Side-chain recognition of CynR by an antibody Fv

The target was the HTH-type transcriptional regulator CynR from Silicimonas sp.

Target sequence: MNPLTMKHLRYFEALARLGHFGRAAEDCAITQPALSMQIRELEEIVGAPLVERAARQIRLTALGEDFAARARDPARGRRAG

Starting Fv, numbered sequentially along each chain: VH: QVQLVQSGAEVKKPGASVKVSCKASGYTFTDYYMHWVRQAPGQGLEYMGWIYPEDGDTNYAQKFQGRVTMTRDTSISTVYMEVRRLRSDDTAVYYCATKLRNTSVWGQGTLVTVSS VL: DIVMTQSPSSLSASVGDRVTITCRASQNIYNVLHWYQHEPGKAPKLLIYAASKLGGGVTSRFSGSGSGTDFTLTISTLQPEDFATYYCLQQYLDSGTFGGGTKVDIK

Backbone model:
Amino acid sequence: MNPLTMKHLRYFEALARLGHFGRAAEDCAITQPALSMQIRELEEIVGAPLVERAARQIRLTALGEDFAARARDPARGRRAG
Amino acid sequence: QVQLVQSGAEVKKPGASVKVSCKASGYTFTDYYMHWVRQAPGQGLEYMGWIYPEDGDTNYAQKFQGRVTMTRDTSISTVYMEVRRLRSDDTAVYYCATKLRNTSVWGQGTLVTVSS
Amino acid sequence: DIVMTQSPSSLSASVGDRVTITCRASQNIYNVLHWYQHEPGKAPKLLIYAASKLGGGVTSRFSGSGSGTDFTLTISTLQPEDFATYYCLQQYLDSGTFGGGTKVDIK
Repeated sequence: MNPLTMKHLRYFEALARLGHFGRAAEDCAITQPALSMQIRELEEIVGAPLVERAARQIRLTALGEDFAARARDPARGRRAG
Repeated sequence: QVQLVQSGAEVKKPGASVKVSCKASGYTFTDYYMHWVRQAPGQGLEYMGWIYPEDGDTNYAQKFQGRVTMTRDTSISTVYMEVRRLRSDDTAVYYCATKLRNTSVWGQGTLVTVSS
Repeated sequence: DIVMTQSPSSLSASVGDRVTITCRASQNIYNVLHWYQHEPGKAPKLLIYAASKLGGGVTSRFSGSGSGTDFTLTISTLQPEDFATYYCLQQYLDSGTFGGGTKVDIK
């Protein structure tokens, strides 16, 4: 299995904060295709979408919002889903 | 044809170390985590940790912190797992494993026997 | 340190029975839970990943459900080839823990 790692958290936090794949990729110093792949891997790891692809702008799913809170502070993040 | 091939069985004395190899083929070695799992006789599966071959980053289960070291050689697509200060309760079959999308691939297992 | 409590530890059932096996995590692990089948003398086999997604080449008699802390593996119609030990595995946030396993014996 691919474990859920701190790298996944860092990439997702950047996407959640910046609201744009291109800007998040620049912030993380990787390509946009690489960021997109990492987010897709993360969604496979957690078993559900974290990002709504069909929205006019980037929007998080309900699970994505909870996960973004944990990504900002994994040591103090919420423990309940 | 994805394949993980492990080194052969080992017999060791208490206090020694063992290093098991796992050679990967048929996929991009650096793109996927490699996991190590063991099973002692009559016991369940026990997770040991992972290595990410691209950068060599590792994570070890707390039970193995300080006794286990995982390394890789990307030039031959091989991961190594070493257990130091062996005890008789380290007798087990040791597996390497990876996940490729919706499937897992496991090595054939390496029996390590620790006896005086 | 995430503890996985798997039950039952063993069971016996007849061919055709519906079998359920549960795992409980000591904290929220979202859907980062996987199910493995382990037959003696063989490598473990992925059955279910991400709590509910069927592994490649796995018969649809197997299904997984649950999220957060409570997870279930179901075998809808037990077959002779399902004699094995079953394990859950969590891999949430740089950790990994197998459940204690459930040995399924076929009558």

Every structure and binding outcome described here was computed rather than measured.

Swapped into the starting design, heavy H35M left predicted binding about the same. His35 had rested against target Met1 and Pro3, whereas methionine found no lasting partner. Those histidine contacts apparently contributed little in this setting, and the starting design remained the running best.

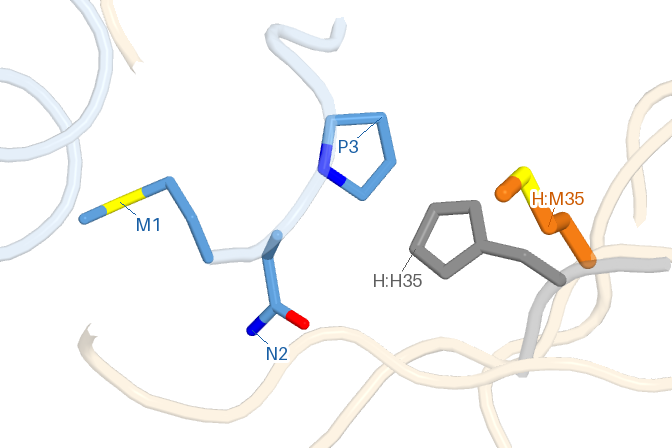
Heavy H35M beside target Met1, Asn2 and Pro3, with the old side chain gray, the new one orange and target residues blue. These views use one predicted model apiece and draw its polar contacts as dashes; the description keeps to bonds found in a majority of the models.

Heavy Y33F with light V32I/D94G gave the running best a large predicted advantage. Heavy Tyr33 had lain against target Asn2, Pro3 and Thr5, light Val32 against target Leu4, Ile45 and Val46, and light Asp94 had shared a backbone hydrogen bond with target Leu4. The variant could not be placed reliably, so the responsible mutation was unclear.

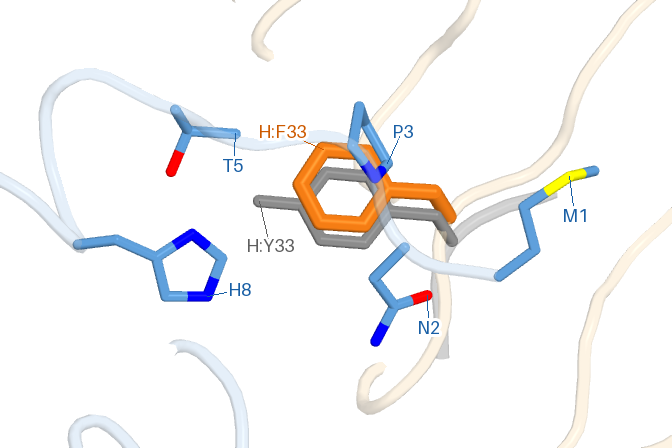
Heavy Y33F near target Asn2, Pro3 and Thr5.

The light Q91A variant was predicted to bind less favorably than the running best. Gln91 had contacted target Met1 and Pro3 and made a backbone hydrogen bond with Leu4. No dependable pose emerged with alanine, suggesting that a methyl group was too small to support this end of the target.

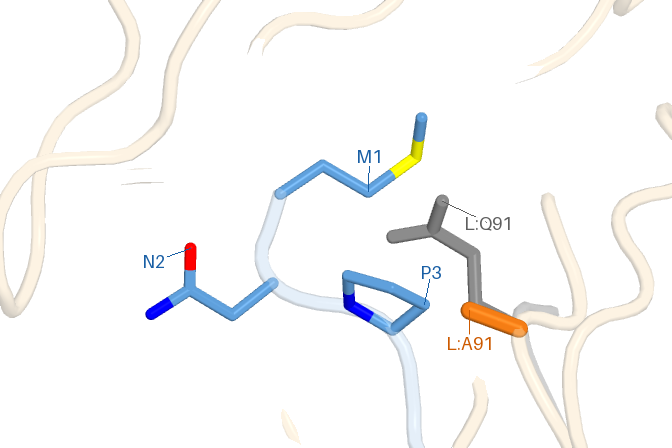
Light Q91A near target Met1, Asn2 and Pro3.

Heavy D55S with light Y30L/D94Y was predicted to be strongly unfavorable. Light Tyr30 had covered target Leu63, Asp66, Phe67 and Arg70, hydrogen-bonding to both charged residues, which a leucine side chain cannot do. Heavy Asp55 had only grazed target Lys7. That made Y30L a plausible cause, but the pose was uncertain and light Asp94 had changed too.

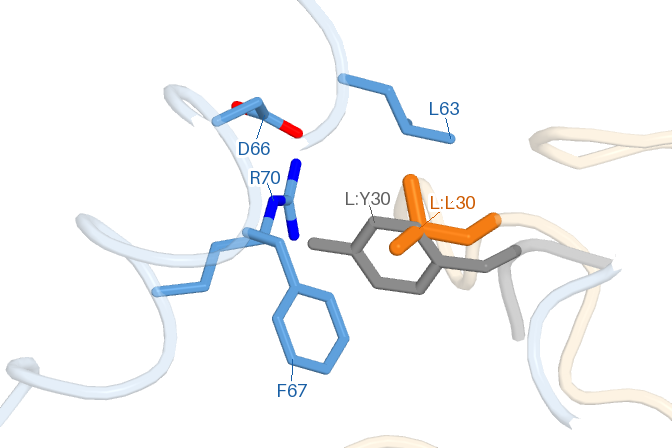
Light Y30L near target Leu63, Asp66, Phe67 and Arg70.

The computed outcome of light Y30W/Y92R/L93Q was a large loss. Besides replacing Tyr30, it put polar side chains where Tyr92 had met target Leu4 and Leu93 had met target Leu9. Such groups generally suit leucine surfaces poorly, although no trustworthy model of the complex was available to test that explanation.

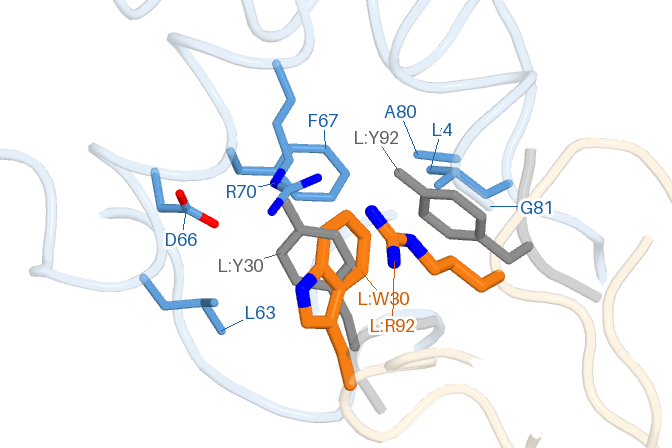
Light Y30W/Y92R near target Leu4, Leu63, Asp66, Phe67 and Arg70.

Under heavy K99Q with light N31G, predicted affinity moved upward. Heavy Lys99 had simply leaned on target Met1; glutamine kept that contact and added a hydrogen bond to its backbone. Light Gly31 gave up the asparagine's bond to the backbone of target Val46 and only brushed the helix there. Elsewhere, heavy Tyr47 reached target Met1 and light Lys53 formed a salt bridge with target Glu44. A neutral amide may suit the chain terminus better than a positive charge, though neither mutation was tested alone. The pair became the running best.

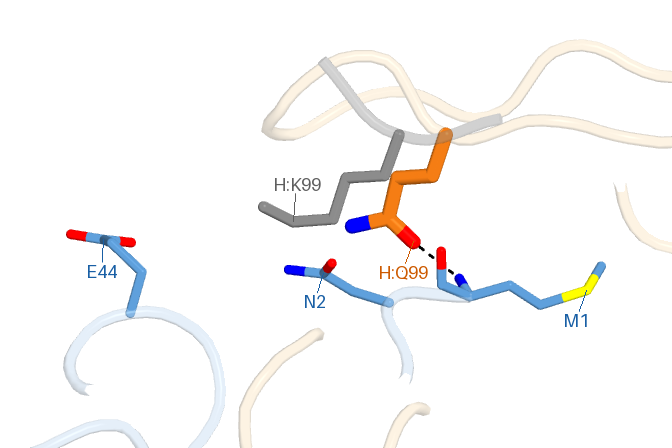
Heavy K99Q near target Met1, Asn2 and Glu44.

Introduced into this running best, light Q91E impaired predicted binding. Glutamate kept the contact with target Pro3 and the backbone bond to Leu4, but lost Met1 and Asn2, including a hydrogen bond to the Asn2 backbone. The newly gained heavy Tyr47 contact and light Lys53 salt bridge also disappeared, while light Asp94 gained bonds to the target backbone. Because glutamate is similar in size but charged and lacks a side-chain donor, the neutral amide seemed to matter.

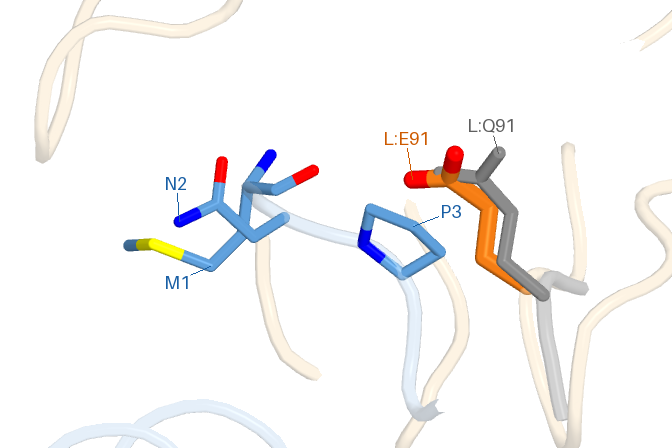
Light Q91E beside target Met1, Asn2 and Pro3.

Heavy Y33Q fell far behind the running best in predicted binding. Tyrosine had spanned target Pro3 and Thr5, whereas glutamine reached only Pro3. Heavy Trp50 also lost Thr5, and heavy Asp55 lost a salt bridge with target Lys7. New light-chain contacts did not compensate. The broad ring probably braced this stretch of the target in a way that a flexible side chain could not.

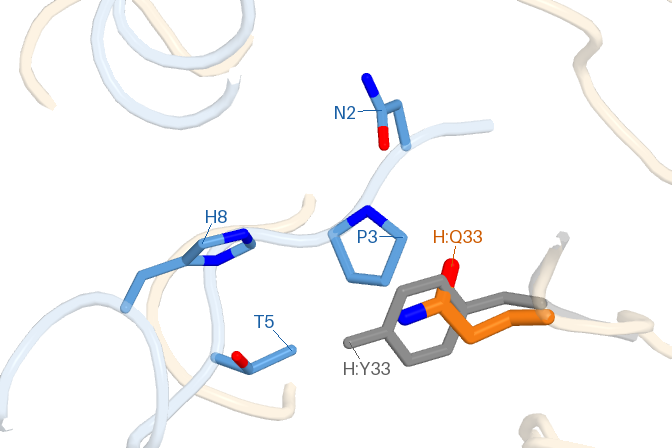
Heavy Y33Q near target Asn2, Pro3 and Thr5.

The modelled light H34F variant bound more favorably than the running best. His34 had hydrogen-bonded to the backbone of target Asn2, and phenylalanine instead pressed against both Met1 and Asn2. A nonpolar ring next to the methionine was apparently worth more than the polar bond it replaced. This mutation was carried forward.

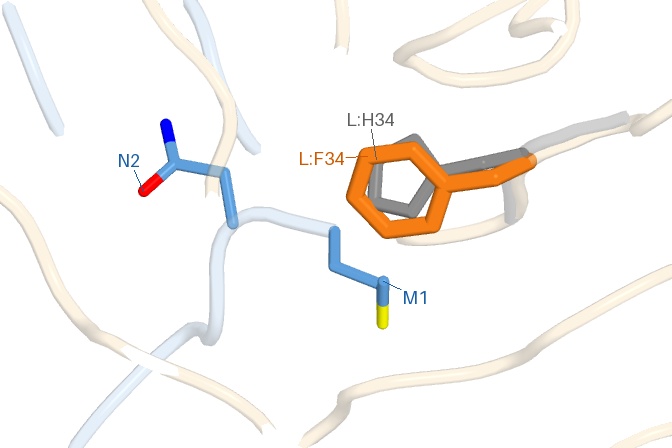
Light H34F beside target Met1 and Asn2.

Heavy Q99V with light F34Y/Q91M was computed to be unfavorable. All three new residues touched target Met1, but heavy Val99 lost the hydrogen bond to its backbone, and light Met91 lost the one to target Asn2. Light Tyr34 bonded to the Asn2 backbone instead. Heavy Tyr47 and Trp106 also parted from target Met1, and heavy His35 from Pro3. A looser enclosure of the terminus may explain the result, with the share of each mutation unknown.

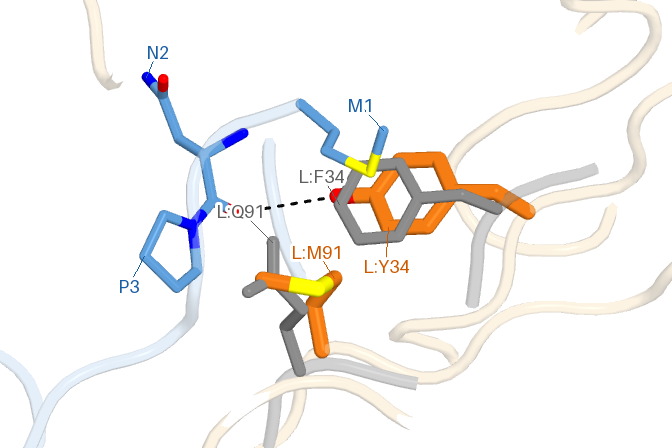
Light F34Y/Q91M near target Met1, Asn2 and Pro3.

The predicted result of heavy Q99S with light L93I was a large loss of engagement. Heavy Ser99 retained both the contact and the hydrogen bond with target Met1. Light Ile93 kept its backbone bond to target Leu4 and its contacts with Leu4 and Leu9, exchanging only Thr5 for Met6. Such modest differences did not explain so large a drop.

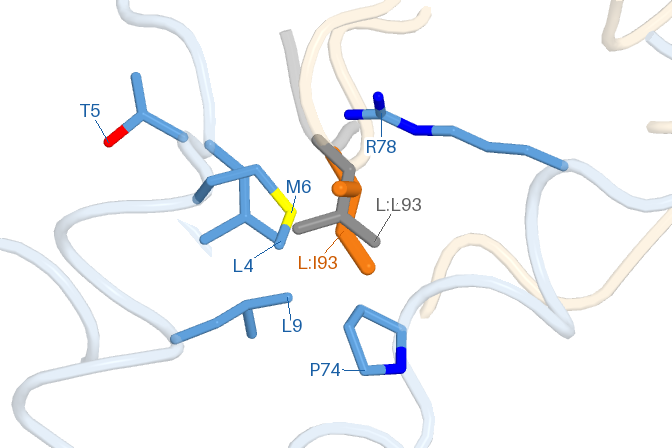
Light L93I near target Leu4, Thr5, Met6 and Leu9.

With heavy W50M/L100I and light D94N, computed affinity rose. In the running best, light Asp94 had no persistent contact, whereas Asn94 met target Thr5 and hydrogen-bonded to the backbones of Leu4 and Met6. Heavy Met50 kept the tryptophan's contact with target Pro3 but not Thr5, and heavy position 100 had no stable partner before or after. Light Tyr49 gained a hydrogen bond to target Glu44, while light Tyr36 lost contact with Met1. The added backbone bonds offered a likely explanation, though D94N was never isolated. All three mutations joined the running best.

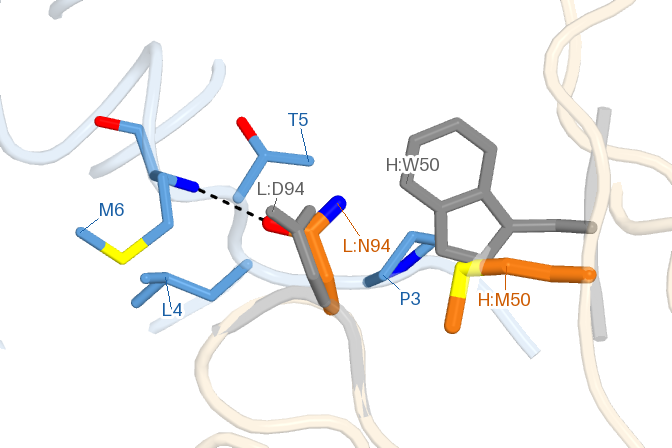
Light D94N and heavy W50M near target Pro3, Leu4, Thr5 and Met6.

Placed in the running best, heavy D57E with light Y49E did not appreciably alter predicted binding. Neither acid at heavy position 57 engaged the target consistently. Light Glu49 lost the tyrosine's hydrogen bond to target Glu44, and light Lys53 lost its salt bridge to the same residue. These polar contacts therefore appeared dispensable, and the running best was retained.

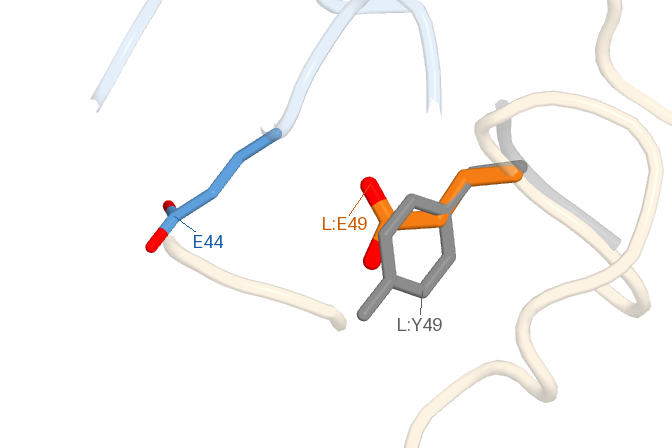
Light Y49E near target Glu44.

Between heavy Q99F with light Q91A/L93I and the running best, the predicted advantage went to the running best by a wide margin. The variant lacked both glutamines that had bonded to the backbone of target Met1 and Asn2, and altered the leucine that had touched target Leu4, Met6 and Leu9. Its binding geometry was unresolved. Light Q91A had already been unfavorable alone, but the other mutations could have contributed.

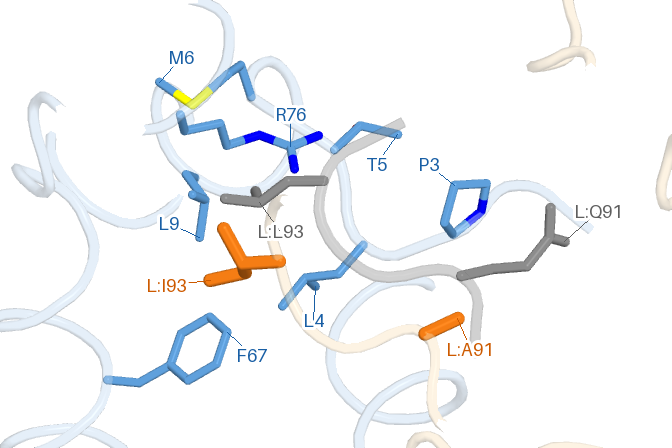
Light Q91A/L93I near target Pro3, Leu4, Met6 and Leu9.

The light Y49V/Y92R variant was computed to bind far less favorably than the running best, with no convincing pose. Tyr49 had bonded to target Glu44, and Tyr92 had lain against target Leu4. Since the Glu44 bond had been lost earlier without evident cost, a charge beside Leu4 was the likelier problem, although valine might have done harm of its own.

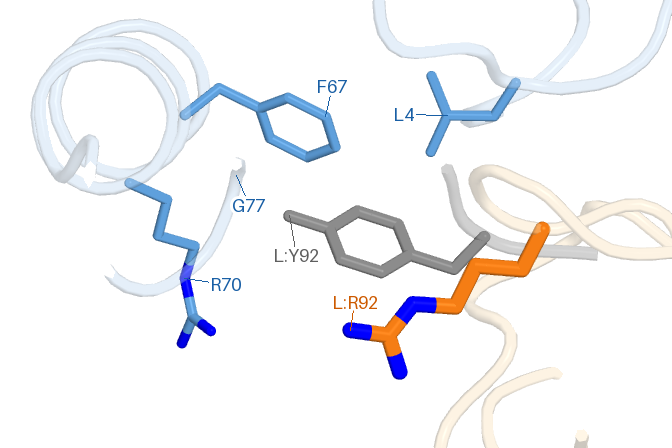
Light Y92R near target Leu4, Phe67 and Arg70.

Heavy Y33F/H35Y with light G31M was strongly unfavorable in the predictions. Heavy Tyr33 had covered target Pro3 and Thr5, heavy His35 had touched Met1 and Pro3 and bonded to the Met1 backbone, and light Gly31 had skimmed target Ile45 and Val46. The two enlarged side chains may have crowded the interface, but the variant's placement was too uncertain to tell.

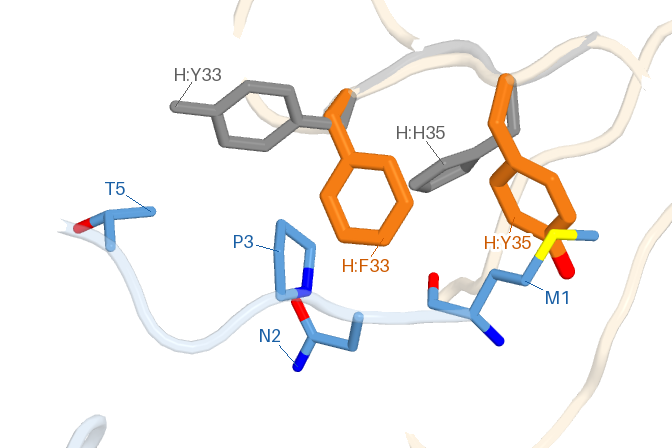
Heavy Y33F/H35Y, laid onto the earlier design's pose, near target Met1, Asn2, Pro3 and Thr5.

The best design overall carried heavy W50M/K99Q/L100I and light N31G/H34F/D94N. It was predicted to bind far better than the starting design, with a confidently modelled interface.

Final sequence: VH: QVQLVQSGAEVKKPGASVKVSCKASGYTFTDYYMHWVRQAPGQGLEYMGMIYPEDGDTNYAQKFQGRVTMTRDTSISTVYMEVRRLRSDDTAVYYCATQIRNTSVWGQGTLVTVSS VL: DIVMTQSPSSLSASVGDRVTITCRASQNIYGVLFWYQHEPGKAPKLLIYAASKLGGGVTSRFSGSGSGTDFTLTISTLQPEDFATYYCLQQYLNSGTFGGGTKVDIK

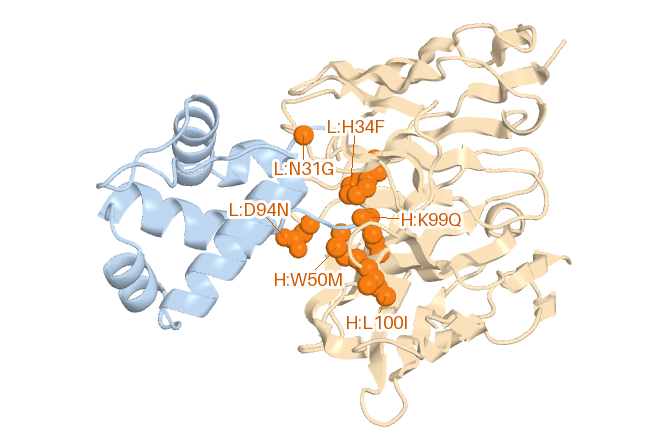
The final complex, with the target pale blue, the binder pale orange and side chains that differ from the start as orange spheres.

Taken together, the predictions favored a binder that enclosed the target's N-terminal loop with nonpolar surfaces and neutral hydrogen-bonding groups. Target Met1 sat among heavy His35, Val37, Tyr47 and Trp106 and light Phe34 and Leu89, with phenylalanine preferred to histidine at light 34. Amides at heavy 99 and light 91 and 94 accompanied hydrogen bonds along the target backbone from Met1 to Met6. Heavy Tyr33 supplied a ring against target Pro3 and Thr5, and light Val32, Tyr92 and Leu93 surrounded target Leu4. Light Tyr30 met both the nonpolar and charged residues of the helix bearing target Leu63, Asp66, Phe67 and Arg70.

The clearest changes to avoid were alanine or glutamate at light 91 and glutamine at heavy 33, each predicted to be unfavorable alone. Replacing light Tyr30, Tyr92 or Leu93 also fared badly in the predictions, but was tried only in combinations. Methionine at heavy 35 was tolerated in the starting design, and the bonds to target Glu44 appeared optional.